Student: The target is a GFA family protein from Sphingomonadales: MTIARHAHCRCGQLTATCFGAPVRVSACHCRACQRRTGGPFSAQARFPIDKVTIAGAFRVWERVAESGRHAWYRWCGECGGTIAYTNEGLDGLIAIPIGAFADDANDVELHP

The starting nanobody is: EVQLVESGGGLVQAGGSLRLSCVASGIHTKFRPDAWYRQPPGNERDWVATIVGEDVADADSVKGRFTVSRDNAKNTLYLQMNSLEPEDTATYYCWDNFKPIWGQGTLVTVSS

The two are predicted to dock like this:
Amino acid sequence: MTIARHAHCRCGQLTATCFGAPVRVSACHCRACQRRTGGPFSAQARFPIDKVTIAGAFRVWERVAESGRHAWYRWCGECGGTIAYTNEGLDGLIAIPIGAFADDANDVELHP
Amino acid sequence: EVQLVESGGGLVQAGGSLRLSCVASGIHTKFRPDAWYRQPPGNERDWVATIVGEDVADADSVKGRFTVSRDNAKNTLYLQMNSLEPEDTATYYCWDNFKPIWGQGTLVTVSS
Repeated sequence: MTIARHAHCRCGQLTATCFGAPVRVSACHCRACQRRTGGPFSAQARFPIDKVTIAGAFRVWERVAESGRHAWYRWCGECGGTIAYTNEGLDGLIAIPIGAFADDANDVELHP
Repeated sequence: EVQLVESGGGLVQAGGSLRLSCVASGIHTKFRPDAWYRQPPGNERDWVATIVGEDVADADSVKGRFTVSRDNAKNTLYLQMNSLEPEDTATYYCWDNFKPIWGQGTLVTVSS
């Protein structure tokens, strides 16, 4: 039986339904992640991309690191919440900010 | 380079049907389209439907009228549109969930 976890933006119109266990749960303390999130670190769960269904309207912000590697952030144009991002070099994986799961009954298991 | 090519659009009278196709090709053939979006004239892109594995989600505005499906052998995403209404007039785009690059789309015009 596959566990489903439900993430959404602040207003609820942009969602991610994630099936199965994340491949990785991590925190990043780099300054870019601090500036992006407004906190002392970013926390995210990465899932196989073929296990995540995204629904709702989003805008994309593309970030290019000094290495030339791209990251693509999907965020809600209505409320500003980030629902997901993908990274060059991490093919087949999609990252969901842990905070997007805040209403999900299973979110405590994702905290790094 | 991944390319997403949408086809099947055209002019149709209200109440009619169209079937849209999206083919993903290029040297990264494991990228697979899994969602349809549309951009009505003068408006932002709206989400239409997503299919990942057997998980299907669709927007309330198209529920019961549009069906998203996928032929994995052909790496082709389909959108069957029935009971078309003038409000469905838009350029339709498919989407690769890893590298979010928009193609030119396929225009659907529904006349009354």

Tutor: The structures and binding effects here are all model predictions, and experiments might show otherwise.

Student: Numbering each chain sequentially, the first trial is V to F at position 52, in CDR2, where valine touches target D50, V52 and T53. Is binding tightened or loosened?

Tutor: Greatly loosened, by the look of the prediction. No reliable pose emerges, perhaps because the ring is too bulky here.

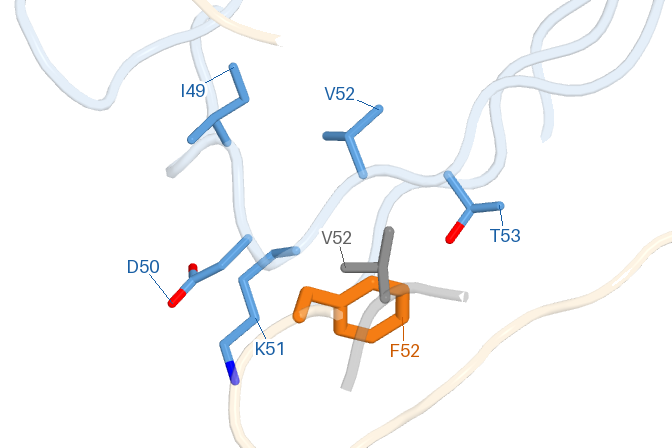
V to F at position 52 near target D50, V52 and T53, with the old side chain gray, the new orange and the target blue. Each close-up shows one of several predicted models, with close polar atoms joined by dashes; the text counts only contacts that most of the models share.

Student: CDR3's F98 touches target I49, T86, N87, L90 and D91, with a backbone hydrogen bond to T86. What's the outcome of F to D at position 98?

Tutor: No meaningful predicted shift. Aspartate keeps I49 and hydrogen-bonds to target G92's backbone, but sits near the like-charged D91. The ring seems dispensable, and the starting design remains the incumbent.

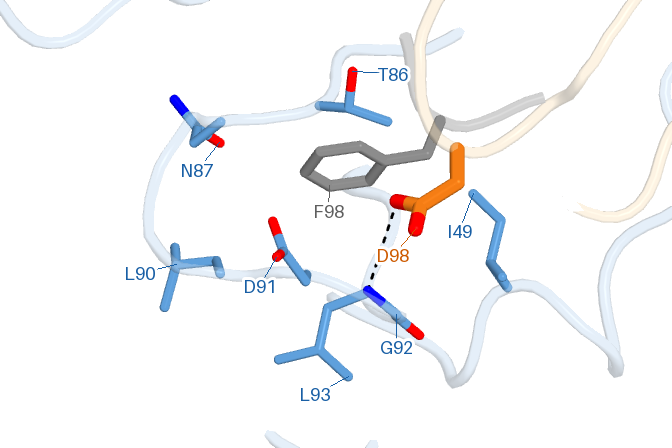
F to D at position 98, near target I49, D91 and G92.

Student: CDR3's W95 rests against target F58 and V60. With W to V at position 95 and F to T at position 98, does the binder hold on differently?

Tutor: Yes, it is predicted to hold on much better, and this becomes the incumbent. V95 has no steady contact, and T98 keeps only the backbone bond to target T86. Binder P100 leaves target W72 for F58 and R74, while binder W102 also reaches F58. Shedding bulk may let the loop settle, though neither substitution can take sole credit.

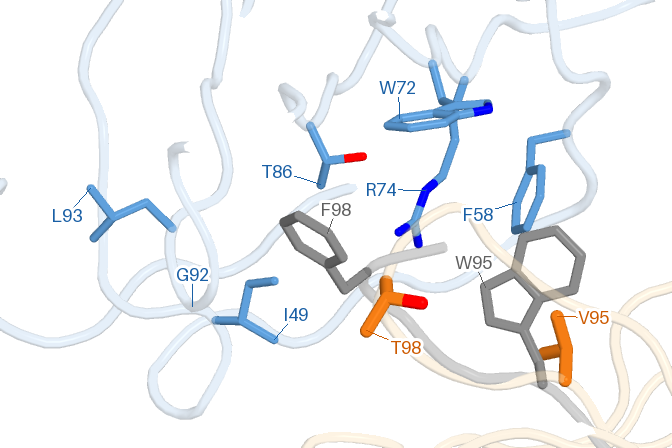
W to V at position 95 and F to T at position 98, near target F58 and T86.

Student: Binder V52 now touches only target T53. Does V to I at position 52 tighten or loosen binding?

Tutor: Seemingly neither, in the prediction. Isoleucine touches target T17 instead, apparently an even trade, so valine stays.

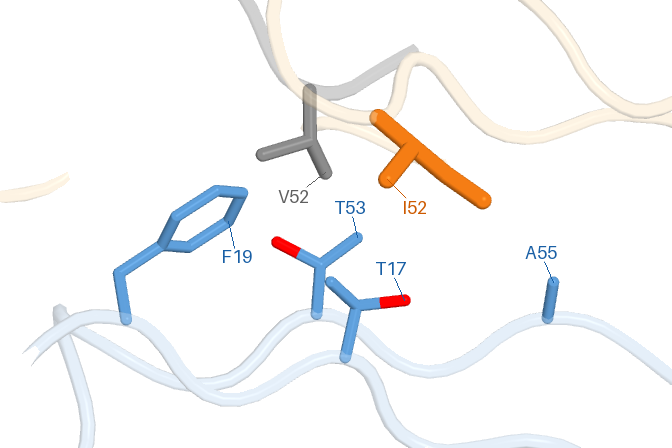
V to I at position 52, with the old binder laid onto the new pose, near target T17 and T53.

Student: CDR2's D55 currently has no steady contact, and CDR3's K99 touches target W72. What comes of D to N at position 55 with K to S at position 99?

Tutor: A large predicted reduction. N55 touches target F19, S99 keeps W72, binder P100 regains W72, and binder K30 forms a salt bridge with target D91. Those contacts don't explain the loss.

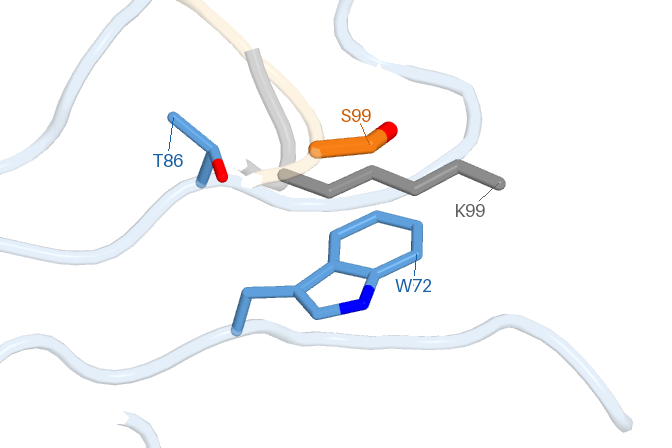
K to S at position 99, near target W72 and T86.

Student: CDR3's N97 touches target I49, and its backbone hydrogen-bonds to R74. Does N to Y at position 97 change the hold?

Tutor: Yes, it holds on better in the model. Tyrosine keeps both contacts and adds target G92, so its ring plausibly covers more surface. This is the new incumbent, carrying V95, Y97 and T98.

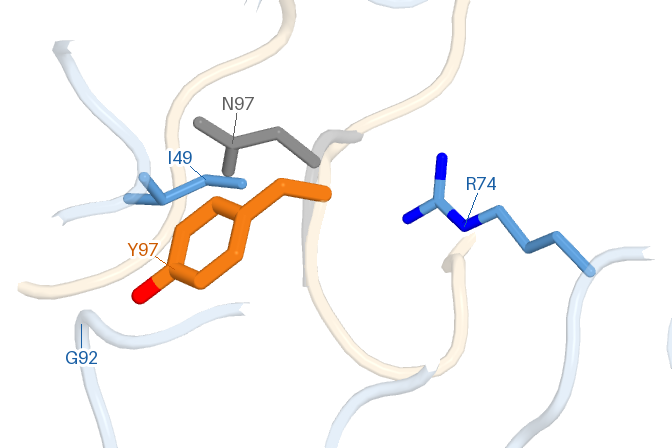
N to Y at position 97, near target I49, R74 and G92.

Student: CDR3's P100 lies against target F58, V60 and R74. With P to Y at position 100, is binding tightened or loosened?

Tutor: Sharply loosened, going by the prediction, with no dependable pose. Proline's compact ring and restricted backbone may fit the loop to this largely nonpolar patch.

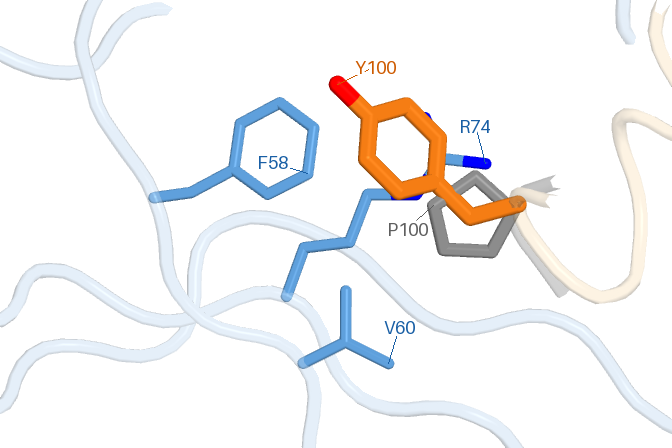
P to Y at position 100, near target F58, V60 and R74.

Student: CDR2's A57 only grazes target T53 and A55. What's the outcome of A to S at position 57?

Tutor: A large computed reduction, and the pose becomes uncertain. Such faint contacts don't explain it, though a hydroxyl might be unwelcome there.

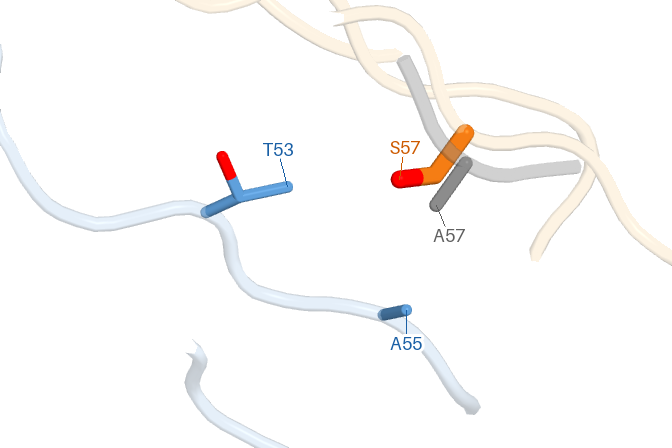
A to S at position 57, near target T53 and A55.

Student: CDR3's D96 just brushes target R74, which P100 also touches. With D to S at position 96 and P to R at position 100, does the binder hold differently?

Tutor: Yes, it is predicted to lose hold badly, with no convincing pose. Removing a negative charge and adding a positive one near R74 could be unfavorable, as could losing proline.

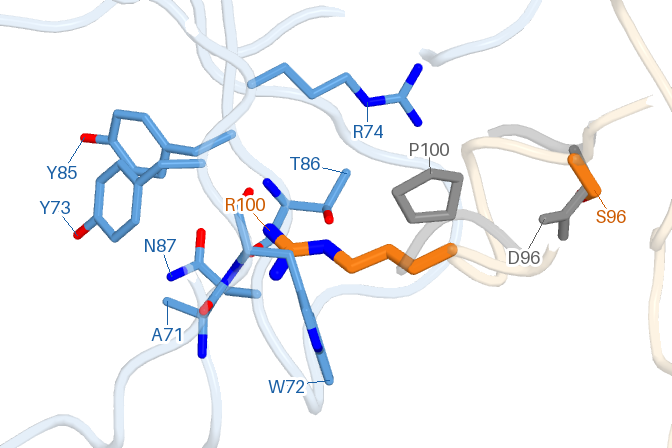
D to S at position 96 and P to R at position 100, laid onto the earlier pose, near target W72 and R74.

Student: In this incumbent, binder V52 touches target D50, V52 and T53, while Y97 meets I49, G92 and R74. Do V to F at position 52 and Y to M at position 97 tighten or loosen binding?

Tutor: They loosen it greatly, the model suggests. F52 adds target F19 and K51, and M97 loses G92 but reaches target V52 and I54. Meanwhile, binder T50 stops packing against target T53, and binder D55 loses F19 and its hydrogen bond to T53. The ring may displace its CDR2 neighbors, though methionine could contribute.

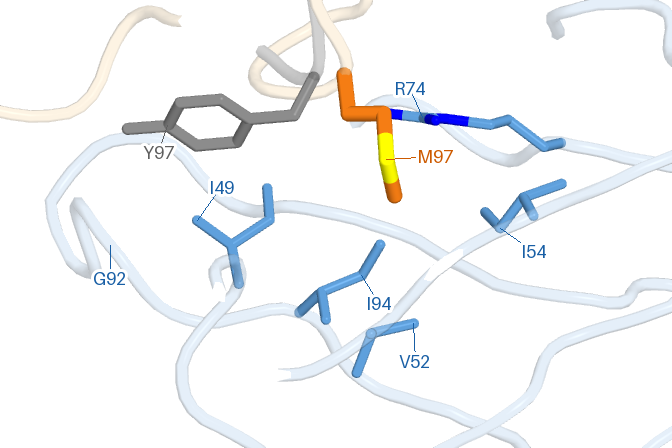
Y to M at position 97, near target I49, V52, I54 and R74.

Student: What about V to I at position 52 on this incumbent, where valine has those same contacts?

Tutor: A large predicted reduction, without a trustworthy pose. Isoleucine is tolerated when valine touches only target T53, so this closer fit may leave less room.

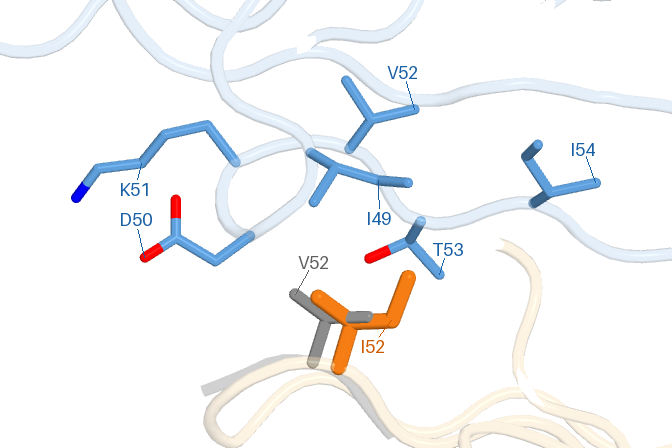
V to I at position 52, near target D50, V52 and T53.

Student: Binder D55 now touches target F19 and T53, hydrogen-bonding to the latter, and K99 still meets W72. Do D to T at position 55 and K to M at position 99 alter the hold?

Tutor: Yes, the modelled hold is far weaker. T55 touches T53 but loses the bond and F19, and binder V52 slips off target V52 and T53. M99 keeps W72, joined by binder P100. A loosened CDR2 could be responsible, but losing lysine may matter too.

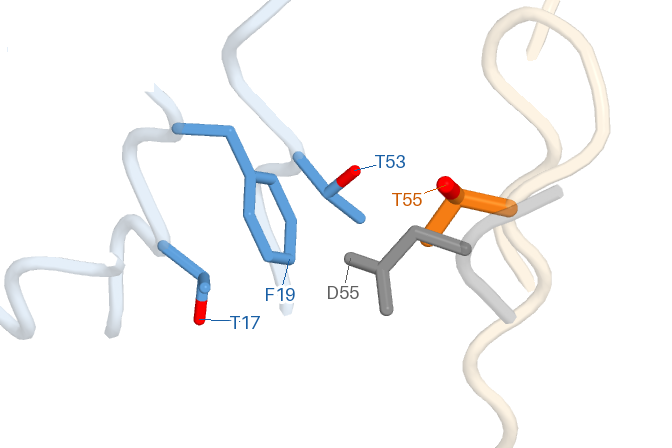
D to T at position 55, near target F19 and T53.

Student: CDR2's T50 touches target T53 and hydrogen-bonds to I54's backbone. With T to S at position 50 and K to A at position 99, the W72 contact, is binding tightened or loosened?

Tutor: Much loosened, by the look of the model, which finds no reliable pose. Serine keeps a hydroxyl but lacks threonine's methyl, and alanine offers W72 little, so either could cost packing.

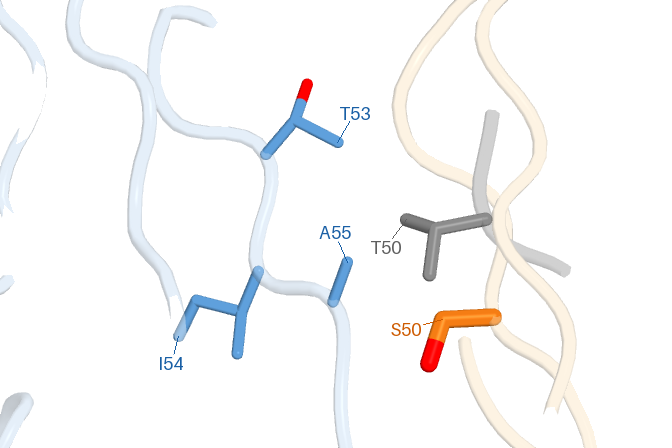
T to S at position 50, near target T53 and I54.

Student: CDR1's K30 forms a salt bridge with target D91. What's the outcome of K to R at position 30?

Tutor: No meaningful predicted shift, so lysine stays. Arginine only skims target D91 and G92, suggesting that the bridge contributes little.

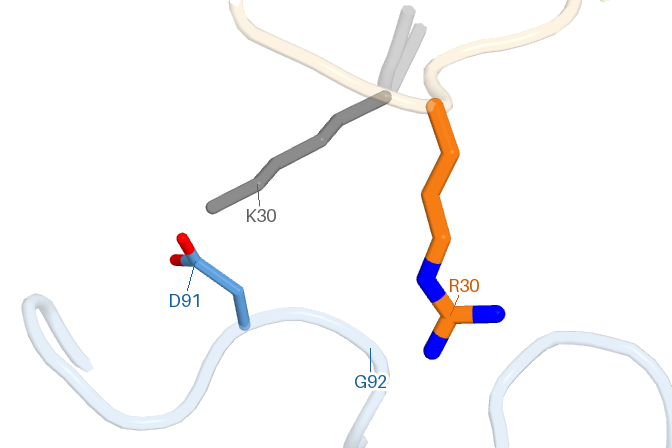
K to R at position 30, near target D91 and G92.

Student: Binder T50 and D55 hydrogen-bond to target I54 and T53, respectively. With T to V at position 50 and D to Y at position 55, does the binder hold differently?

Tutor: Yes, it is expected to lose hold severely, and no clear pose emerges. Valine lacks the bonding hydroxyl and tyrosine is much larger than aspartate, so both bonds may be at risk.

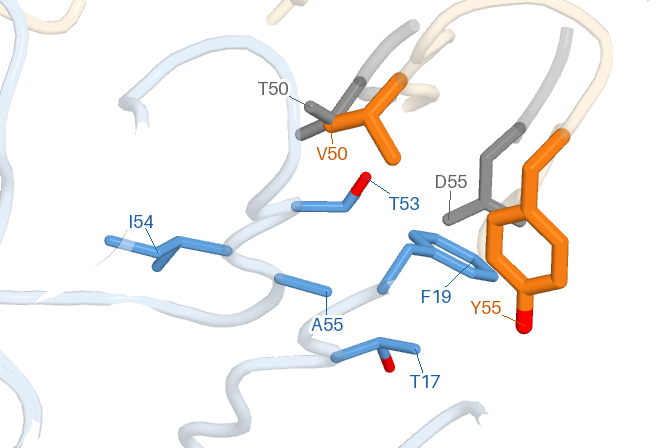
T to V at position 50 and D to Y at position 55, near target F19, T53 and I54.

Student: Binder V52 sits by target D50, V52 and T53, and P100 by F58, V60 and R74. Do V to H at position 52 and P to I at position 100 tighten or loosen binding?

Tutor: They loosen it markedly in the prediction, leaving the pose unresolved. Crowding by histidine, the loss of proline's rigidity, or both could be involved.

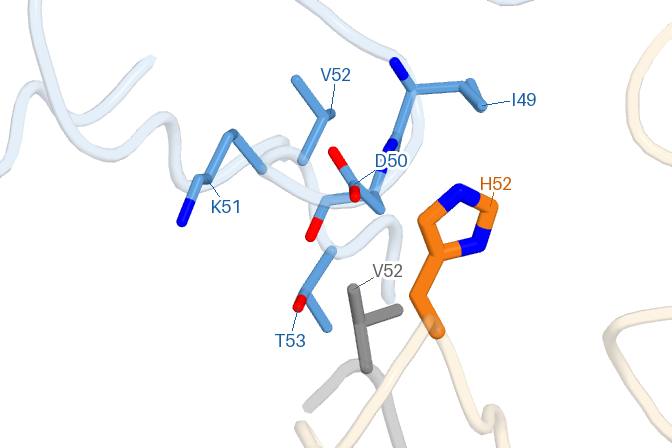
V to H at position 52, near target D50, V52 and T53.

Student: Binder T98 makes only its backbone bond to target T86. What comes of T to Y at position 98, again with P to I at position 100?

Tutor: A large predicted reduction. Y98 keeps that bond, packs against target W72, T86 and D91, and hydrogen-bonds to D91. I100 keeps proline's partners, but framework E44 loses its salt bridge to target R59. The binder may shift, so more local contact need not help.

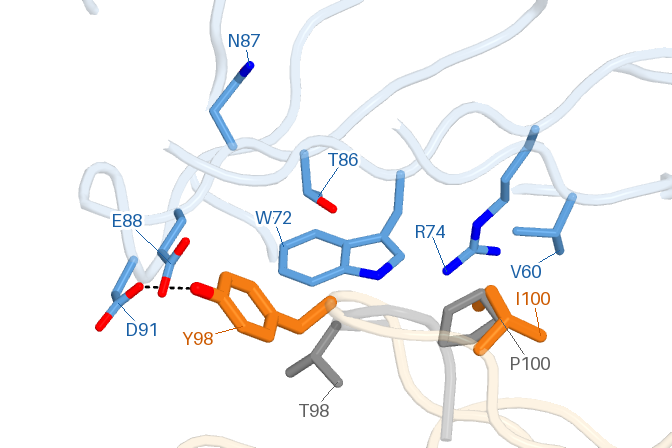
T to Y at position 98 and P to I at position 100, near target V60, W72, T86 and D91.

Student: With V to L at position 52, against target D50, V52 and T53, does the binder hold differently?

Tutor: Yes, its predicted hold falls steeply, with no credible pose. Even leucine seems too large for this fit.

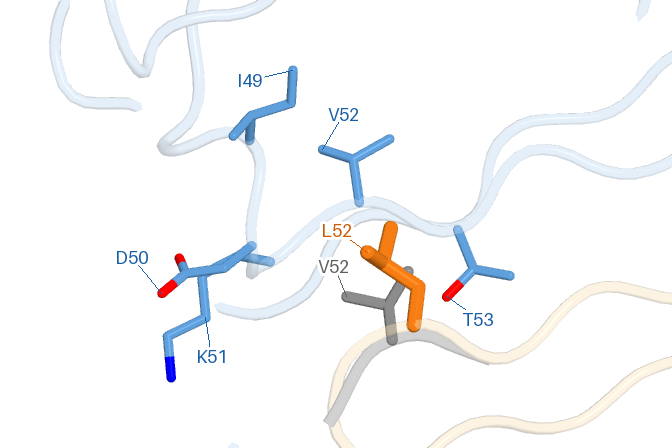
V to L at position 52, near target D50, V52 and T53.

Student: Which design is best overall?

Tutor: The incumbent with W to V at position 95, N to Y at position 97 and F to T at position 98. It is predicted to bind far better than the start, with a confidently modelled interface: EVQLVESGGGLVQAGGSLRLSCVASGIHTKFRPDAWYRQPPGNERDWVATIVGEDVADADSVKGRFTVSRDNAKNTLYLQMNSLEPEDTATYYCVDYTKPIWGQGTLVTVSS

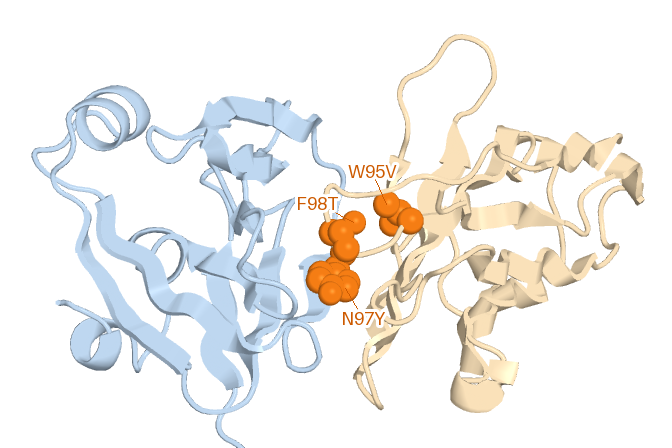
The whole final complex, with the target pale blue, the binder pale orange and side chains differing from the start as orange spheres.

Student: What does this target want from a binder?

Tutor: The predictions favor a compact CDR2 along target residues 52 to 55: valine at binder position 52, alanine at 57, and hydrogen-bonding T50 and D55, though those two are only changed alongside other substitutions. In CDR3, they favor smaller side chains at 95 and 98 together, tyrosine at 97 against target I49 and G92, and proline at 100 against F58, V60 and R74, with K99 kept beside W72.

The framework also carries the modelled interface, although no trial varies it. Binder Y37, W47 and W102 lay aromatic rings around target A55, G56 and F58, while E44 pairs with R59. The predictions argue against enlarging position 52, adding a hydroxyl at 57, replacing P100, or pursuing extra contacts at the expense of existing ones.